# Substitutions in a minibinder against an Ekhidna TfoX domain protein

The target was the TfoX N-terminal domain-containing protein from Ekhidna.

Target sequence: MWRKASEETLRLYSELLATVGLEQKGKNMPYTSMNGNMYSFVAKEGYVAIRLPEEEKQAFMDTYNAGPAISYGATMQGYVHVPEDVLKNTKELAAYMNKSHEFAKTLKPKPTKKK

Starting binder sequence: ESKVEKLAKKIAKKYPDFKYRIYFDGSEGKDYVVLINPKTQEVIVFKVVDDKNYEKVKPATPMDLVMEFINDLD

A model of the two together, with the target as the first chain:
Amino acid sequence: MWRKASEETLRLYSELLATVGLEQKGKNMPYTSMNGNMYSFVAKEGYVAIRLPEEEKQAFMDTYNAGPAISYGATMQGYVHVPEDVLKNTKELAAYMNKSHEFAKTLKPKPTKKK
Amino acid sequence: ESKVEKLAKKIAKKYPDFKYRIYFDGSEGKDYVVLINPKTQEVIVFKVVDDKNYEKVKPATPMDLVMEFINDLD
């Protein structure tokens, strides 16, 4: 069975996406994507990661004493690891999620084709 | 059967316990072969360089493709 986040983490992530009106993709490891560019996800380690422009990423990390998201032994470029206590504050996190979504709109479309 | 499909099958023979898929990343114009062992959750990713050549990359490099494949396994 695949490792997955706690039921509370999955509920809070889903609530966050509903608050900002974003479509959740994936069932067991949910994420958001815009034009083929992922911009948030729930890691197999059980944390939420959000992609942000560099200035916003630094502001987030300074504000919440947070770090970069690391998955499979590598830094996920542009992603912050969302602390669990921050995830519980859905209204505040919604502002960052909106910034992440707007940032994703500026990225070059990345059409992915399964073969 | 395309050249990339032939290459992916050759790669997959080395990993008999893994399921695999081929993804094309339109932003790079490159194919990736993503292999996942459903029992151990191990992920191996190869970036296709040309018809015969490929290089191993960290799964985080095409994490969106890895996420898509993981969700399809369920």

Binding was never measured; all structures and outcomes described here are computational predictions.

## Round 1

The first substitutions were Phe24Tyr, Gln41Gly and Leu65Ile. Binder Phe24 paired its backbone with target Lys113 and lay against Lys115. Binder Gln41 touched target Trp2 and hydrogen-bonded to the Met1 backbone, while binder Leu65 met target Thr112.

The predicted verdict was a large gain, and this variant became the parent sequence. Tyr24 and Ile65 preserved the old contacts, whereas the Gly41 backbone bonded to target Tyr72. Binder Pro38 gained a backbone hydrogen bond to target Trp2, and binder Asp74 a salt bridge to target Arg3. Removing the glutamine side chain may have let the target's N-terminus settle differently, though no substitution was tested alone.

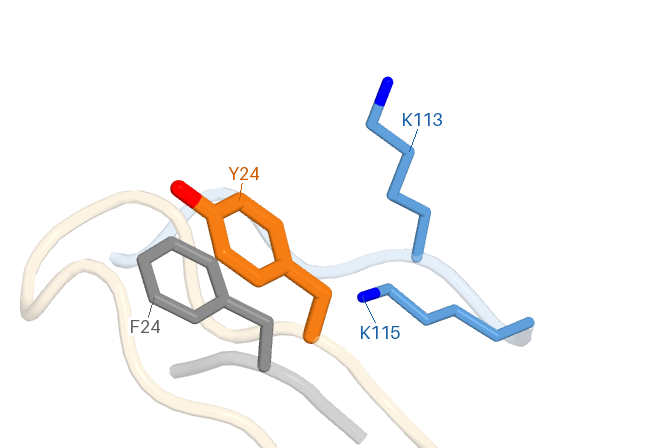
Phe24Tyr beside target Lys113 and Lys115, with the old side chain gray, the new one orange and target residues blue. Dashes in these pictures mark polar contacts in a single prediction; the text goes by what most predictions agree on, which may be fewer bonds.

## Round 2

Asp25Pro and Ile65Glu replaced two residues resting against target Thr112. The prediction marked the pair as strongly affinity-reducing.

The variant could not be placed reliably on the target, so its contacts were unknown. Proline may have distorted the binder's first strand, and glutamate may have been ill suited to a packing position.

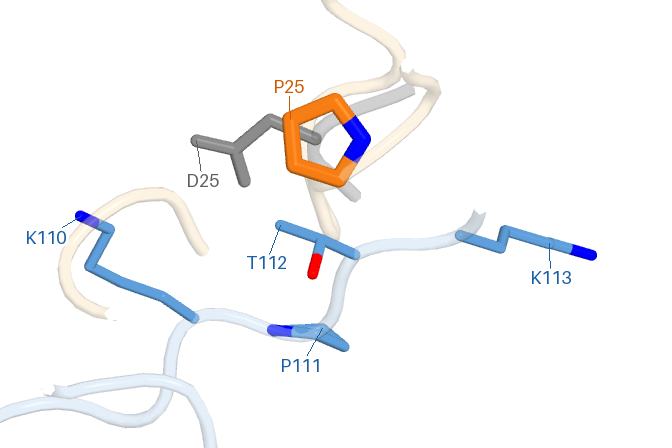
Asp25Pro, with the variant superimposed on the earlier design's pose, near target Lys110 to Lys113.

## Round 3

Tyr23Thr altered a residue touching target Lys114, and Gly41Ala one whose backbone bonded to target Tyr72. With both in the binder, affinity was expected to fall sharply.

Thr23 made no lasting contact, binder Ile22 lost its backbone pairing with target Lys115, and Ala41 leaned on target Trp2. The ring at position 23 may have helped hold the target's lysine-rich tail alongside the binder's strand.

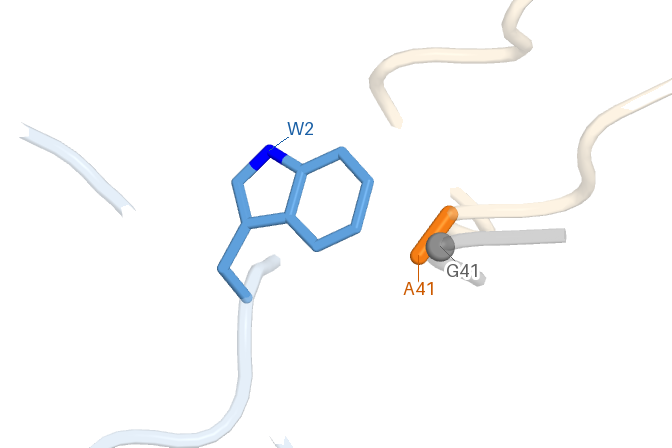
Gly41Ala beside target Trp2.

## Round 4

Tyr23Phe, Thr40Ala and Met67Phe came together. Tyr23 touched target Lys114, Thr40 grazed target Trp2, and the helical Met67 sat against target Met29, Tyr31 and Phe41. The computed verdict was a large loss.

Phe23 kept its contact, Ala40 had no stable partner, and Phe67 added target Met38. However, the bonds to target Trp2 and Arg3 gained in round 1 disappeared, perhaps outweighing the extra packing.

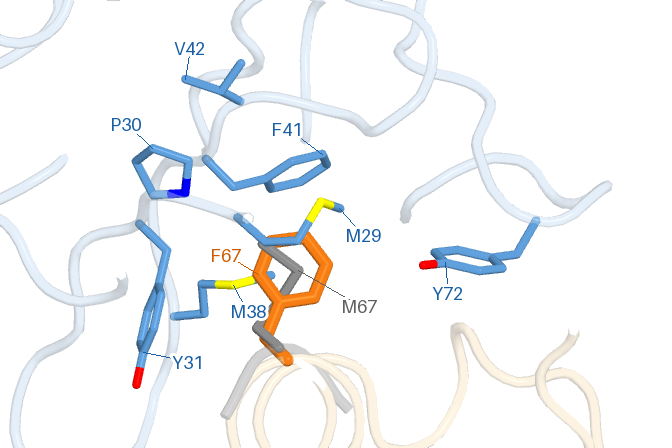
Met67Phe among target Met29, Tyr31, Met38 and Phe41.

## Round 5

Tyr23Glu and Asp25Trp changed strand residues lying against target Lys114 and Thr112, respectively. They were annotated as strongly affinity-reducing in the model.

Trp25 reached target Lys110, but Glu23 found no steady partner despite the nearby lysines. Binder Ile22 again parted from target Lys115, suggesting that a complementary charge could not replace the ring at position 23.

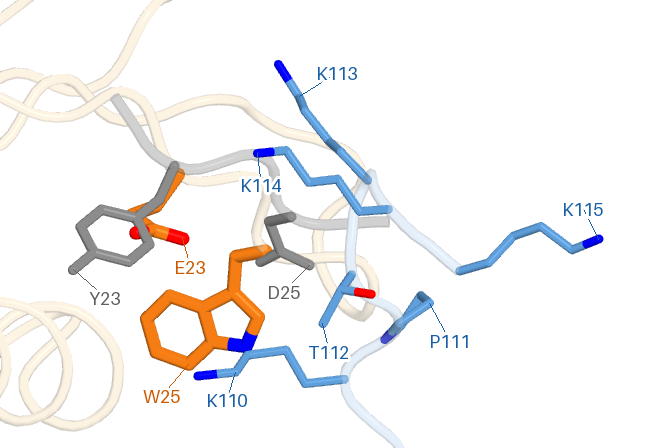
Asp25Trp and Tyr23Glu along target Lys110 to Lys115.

## Round 6

Asp31Tyr and Asp74Trp exchanged acids for aromatics. Binder Asp31 formed a salt bridge with target Lys115, while Asp74 formed one with target Arg3 and hydrogen-bonded to target Asn28. A binder carrying both was predicted to lose much affinity.

The new tyrosine lay against target Lys115, and Trp74 spread over target Trp2, Lys4, Asn28 and Met29. Broader packing apparently did not repay the loss of the charge pairs.

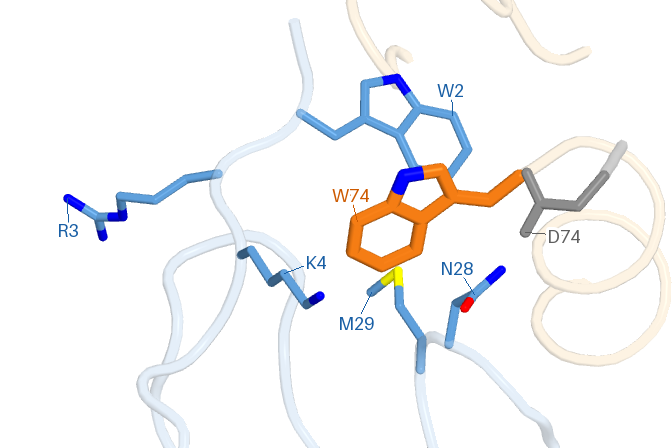
Asp74Trp near target Trp2, Arg3, Lys4, Asn28 and Met29, with the old binder superimposed on the new pose.

## Round 7

This round combined Pro38Val, Gly41Phe and Asp74Tyr. The backbones of binder Pro38 and Gly41 bonded to target Trp2 and Tyr72, respectively, and Asp74 held target Arg3 and Asn28. The modelled verdict was a heavy loss.

Val38 lost its bond, Phe41 lay against target Trp2 and Lys44, and Tyr74 made only a backbone bond to target Asn28. Binder Gly26 also separated from target Pro111. The loss of several polar links probably contributed.

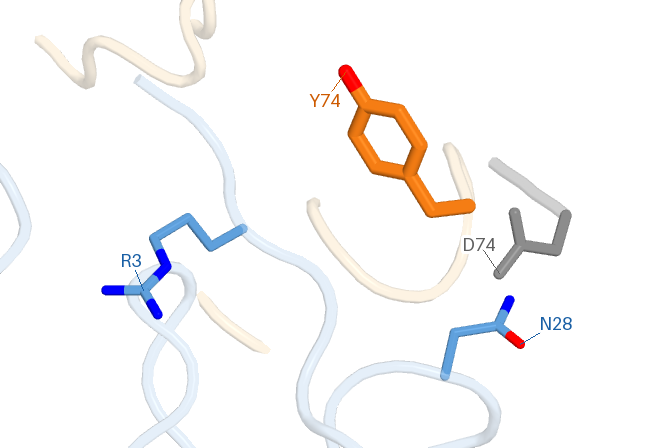
Asp74Tyr beside target Arg3 and Asn28.

## Round 8

Lys39Arg changed a loop residue that brushed target Trp2, and Met67Tyr the residue facing target Met29, Tyr31 and Phe41. The computed annotation was affinity-enhancing, and both entered the parent sequence.

Arg39 remained peripheral. Tyr67 kept methionine's contacts, added target Met38 and Val42, and hydrogen-bonded to the Val42 backbone. Tyrosine plausibly suited this patch because its ring covered hydrophobic side chains while its hydroxyl satisfied a backbone group, although a contribution from Arg39 could not be excluded.

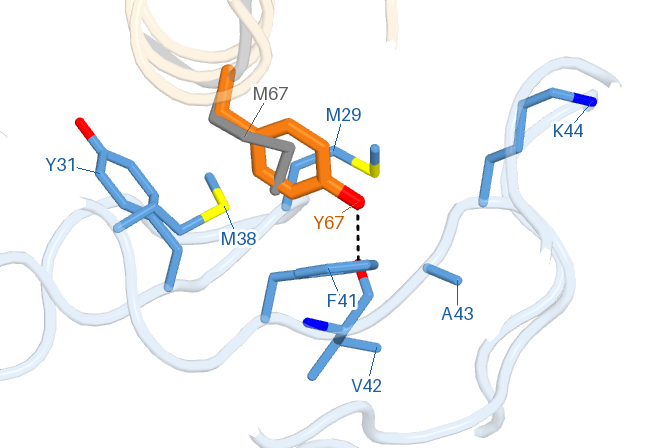
Met67Tyr among target Met29, Tyr31, Met38, Phe41 and Val42.

## Round 9

The substitutions were Tyr24Gly, Gly26Ile and Thr61Tyr. Binder Tyr24 and Gly26 paired with the backbones of target Lys113 and Pro111, the Tyr24 ring touched target Lys115, and Thr61 grazed target Lys110. With all three present, affinity was expected to hold about steady, and the parent sequence was retained.

Both backbone bonds survived. Ile26 added packing against target Pro111 and Lys113, Tyr61 had no regular partner, and the ring contact at position 24 vanished, as did the salt bridge from binder Asp64 to target Lys110. Gains and losses may have cancelled around an intact strand pairing.

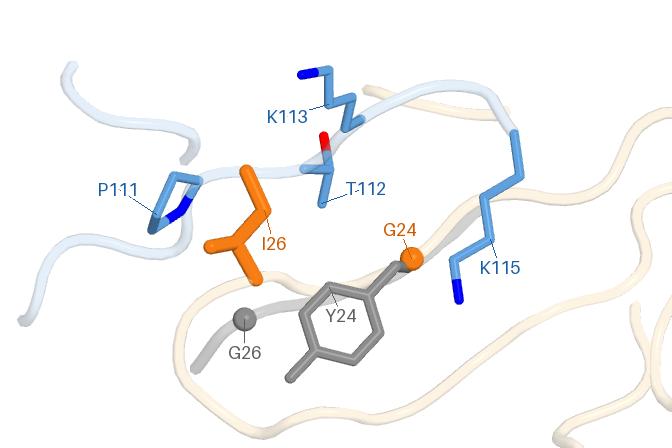
Tyr24Gly and Gly26Ile beside target Pro111, Thr112, Lys113 and Lys115.

## Round 10

Tyr24Lys, Pro59Tyr and Ala60Trp were tried next. Tyr24 engaged target Lys113 and Lys115, Pro59 target Tyr72, and Ala60 target Met76. The predicted verdict was a large loss.

Lys24 and Tyr59 made no stable contacts, and Trp60 met target Tyr72. Binder Gly26 and Asp31 also lost their links to the target's tail, which the added positive charge may have repelled.

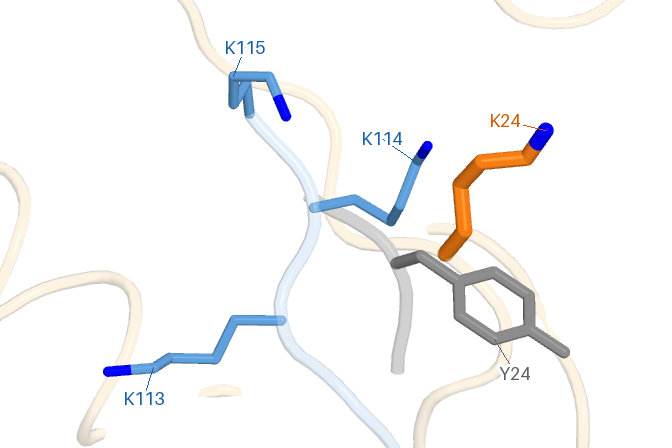
Tyr24Lys near target Lys113, Lys114 and Lys115.

## Round 11

Pro38Ile, Arg39Glu and Ala60Ser all lay in binder loops. Pro38 bonded through its backbone to target Trp2, Arg39 brushed the same residue, and Ala60 touched target Met76. The set was annotated as affinity-enhancing in the prediction and was carried into the parent sequence.

Ile38 kept the backbone bond, Glu39 and Ser60 made only glancing contacts, and binder Asp64 gained packing against target Lys110. These small changes did not clearly explain the result, though replacing arginine with glutamate may have suited the basic target surface.

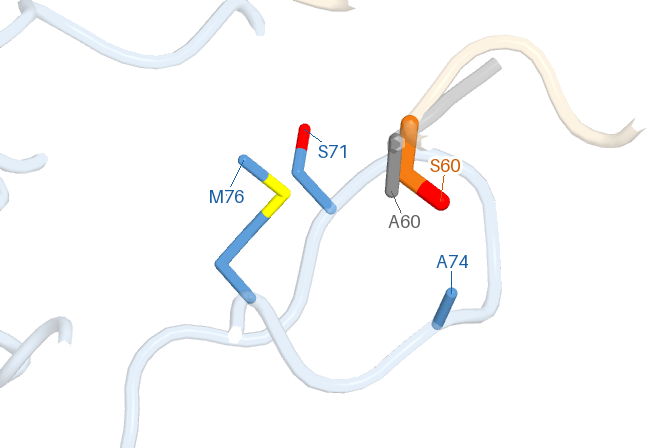
Ala60Ser beside target Ser71, Ala74 and Met76.

## Round 12

Tyr67Ile replaced the ring that covered the hydrophobic patch and bonded to target Val42, and Asp74Lys reversed the charge facing target Arg3. In a binder carrying both, affinity was predicted to fall.

Ile67 retained most of the packing but no longer reached target Val42, and Lys74 had no settled contact. Either missing polar interaction could have accounted for the decline.

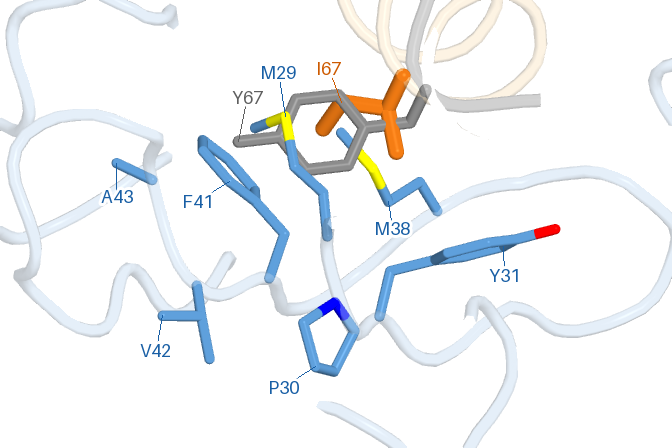
Tyr67Ile among target Met29, Tyr31, Met38, Phe41 and Val42.

## Round 13

Glu39Val was combined with Met63Phe and Ile70Leu. Glu39 skimmed target Trp2; Met63 sat against target Met38, Tyr72 and Met76; and Ile70 touched target Trp2 and Met29. The computed verdict was a large loss.

Val39 stayed marginal, Phe63 added target Phe41 and Ser71, and Leu70 traded its packing on target Trp2 for a backbone bond to Arg3. Binder Arg21 and Tyr23 each lost a contact with the tail, so reshaping the helix face may have disturbed the fit elsewhere.

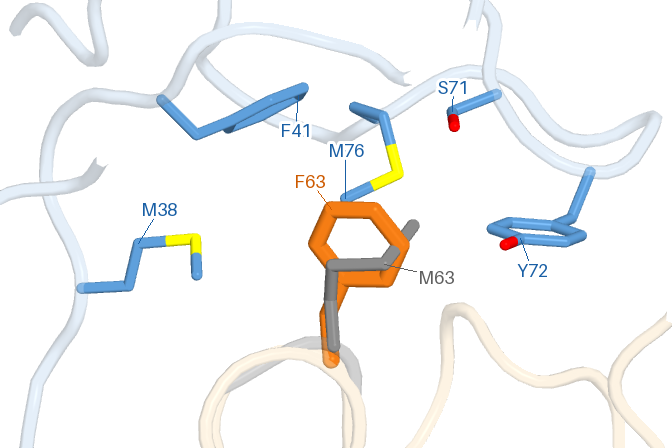
Met63Phe among target Met38, Phe41, Ser71, Tyr72 and Met76.

## Round 14

Asp31Glu lengthened the acid paired with target Lys115, and Ile65Val shortened the side chain touching target Thr112. The predicted annotation was affinity-reducing.

Neither new residue held a contact, and binder Tyr24 slipped off target Lys115. Since charge and hydrophobic character were conserved, side-chain length probably mattered at one or both sites.

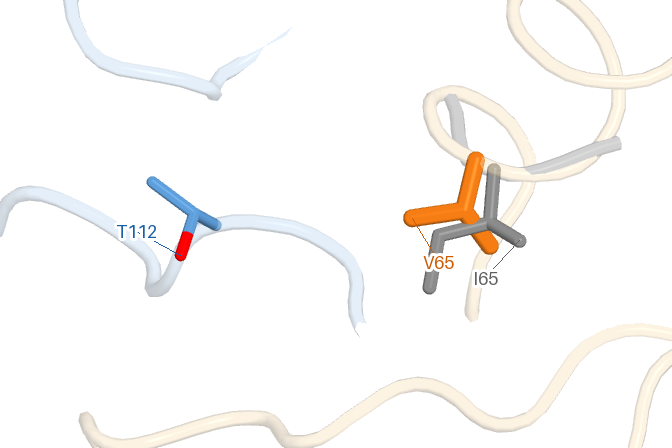
Ile65Val beside target Thr112.

## Round 15

Ile22Val, Ile36Tyr and Tyr67Phe changed residues that engaged, respectively, target Lys115, Trp2 and the patch around Val42. With these in the binder, affinity was expected to drop steeply.

Val22 and Tyr36 kept their partners, but Phe67 lost target Val42, and binder Ile38 lost its bond to target Trp2. This was consistent with a role for the Tyr67 hydroxyl, although the bulkier Tyr36 may also have interfered.

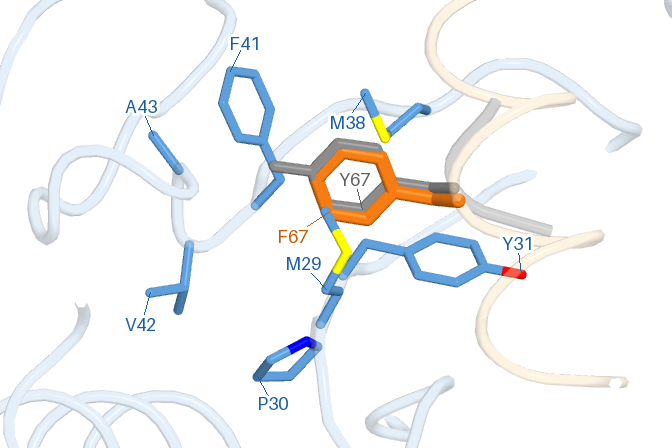
Tyr67Phe among target Met29, Tyr31, Met38, Phe41 and Val42.

## Round 16

Val4Trp, Tyr23Ser and Ile38Leu were introduced together. Val4 grazed target Lys115, Tyr23 lay across target Thr112 and Lys114, and the Ile38 backbone bonded to target Trp2. The modelled verdict was a loss.

Leu38 preserved its bond, but Trp4 and Ser23 made no persistent contact, and binder Tyr24 left target Lys115. Removal of the ring at position 23 was again a plausible cause.

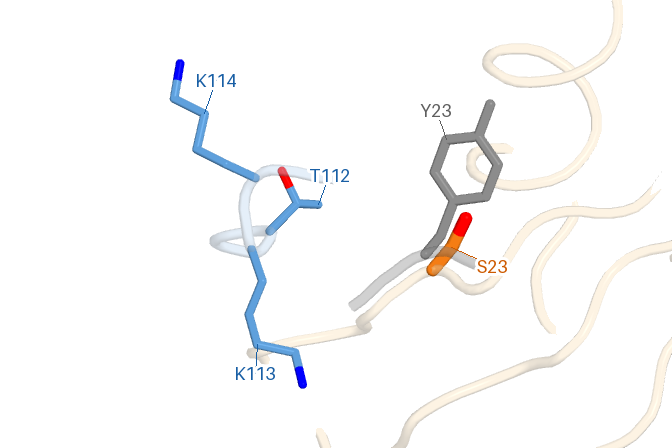
Tyr23Ser beside target Thr112, Lys113 and Lys114.

## Round 17

Val43Trp enlarged a residue touching target Tyr72, while Asp64Ser and Asp74Gln neutralized the partners of target Lys110 and Arg3. The prediction classed the set as strongly affinity-reducing.

Trp43 still met target Tyr72, Ser64 bonded to the backbone of target Gly36, and Gln74 only brushed target Asn28. Binder Asp25 and Ser27 also stopped packing against target Lys110. Weaker charge complementarity was a likely factor, although the Asp64 salt bridge had been lost in round 9 without net cost.

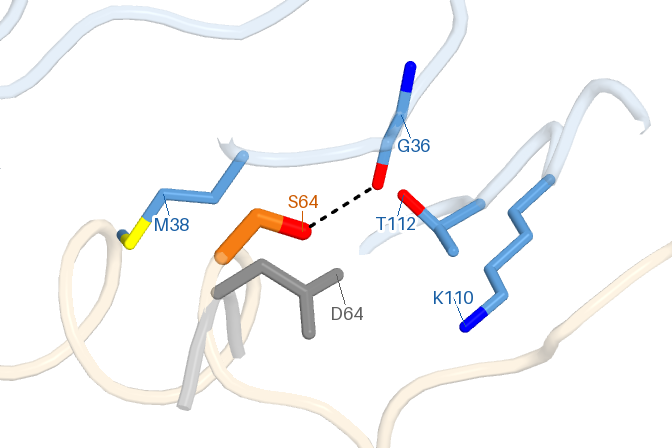
Asp64Ser near target Gly36, Met38, Lys110 and Thr112.

## Round 18

The substitutions were Thr40Lys, Glu68Trp and Asp74Leu. Thr40 lightly touched target Trp2, Glu68 skimmed target Tyr31 and Thr112, and Asp74 held target Arg3 and Asn28. A binder carrying all three was predicted to bind far more weakly.

Lys40 grazed target Met1, and Trp68 lay against target Lys114, which lost its contacts with binder Arg21 and Tyr23. Leu74 touched the aspartate's former partners without a salt bridge. Each substitution made the binder more positive, probably a disadvantage against this surface.

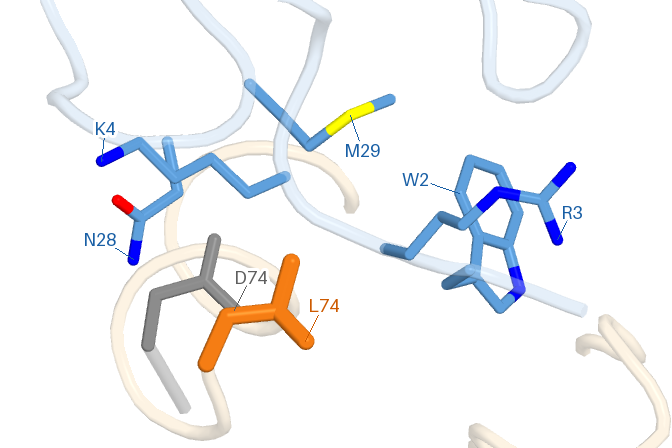
Asp74Leu near target Trp2, Arg3, Lys4, Asn28 and Met29, with the old binder superimposed on the new pose.

## The resulting design

The best design came from round 11 and was predicted to be far better than the starting binder, with a confidently modelled interface. It carried Phe24Tyr, Pro38Ile, Lys39Glu, Gln41Gly, Ala60Ser, Leu65Ile and Met67Tyr.

Final binder sequence: ESKVEKLAKKIAKKYPDFKYRIYYDGSEGKDYVVLINIETGEVIVFKVVDDKNYEKVKPSTPMDIVYEFINDLD

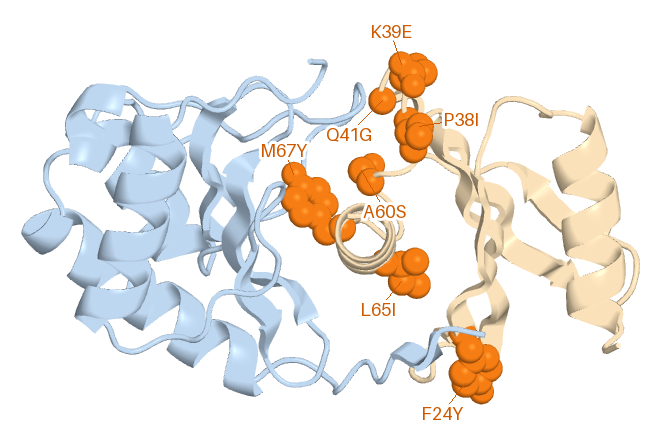
The final complex, with the target pale blue, the binder pale orange and side chains that differ from the start as orange spheres.

Because substitutions always came in groups, preferences at single positions remained inferences. Along the target's tail, from Lys110 to Lys115, the predictions favored backbone pairing through binder positions 22, 24 and 26, supported by tyrosine at 23, aspartate at 31 and isoleucine at 65. Against the target's hydrophobic patch, they favored a binder helix bearing methionine at 63, isoleucine at 70 and a tyrosine at 67 able to bond to the backbone of target Val42. Near the target's N-terminus, they favored a backbone bond from binder position 38 to target Trp2, glycine at binder position 41, and aspartate at 74 to pair with target Arg3.

The predictions disfavored variants that put proline or lysine into the pairing strand, removed the ring at 23 or the hydroxyl at 67, or replaced the acid at 74. Bulkier side chains often added contacts, but generally came with lower predicted affinity when backbone bonds or salt bridges were lost in exchange.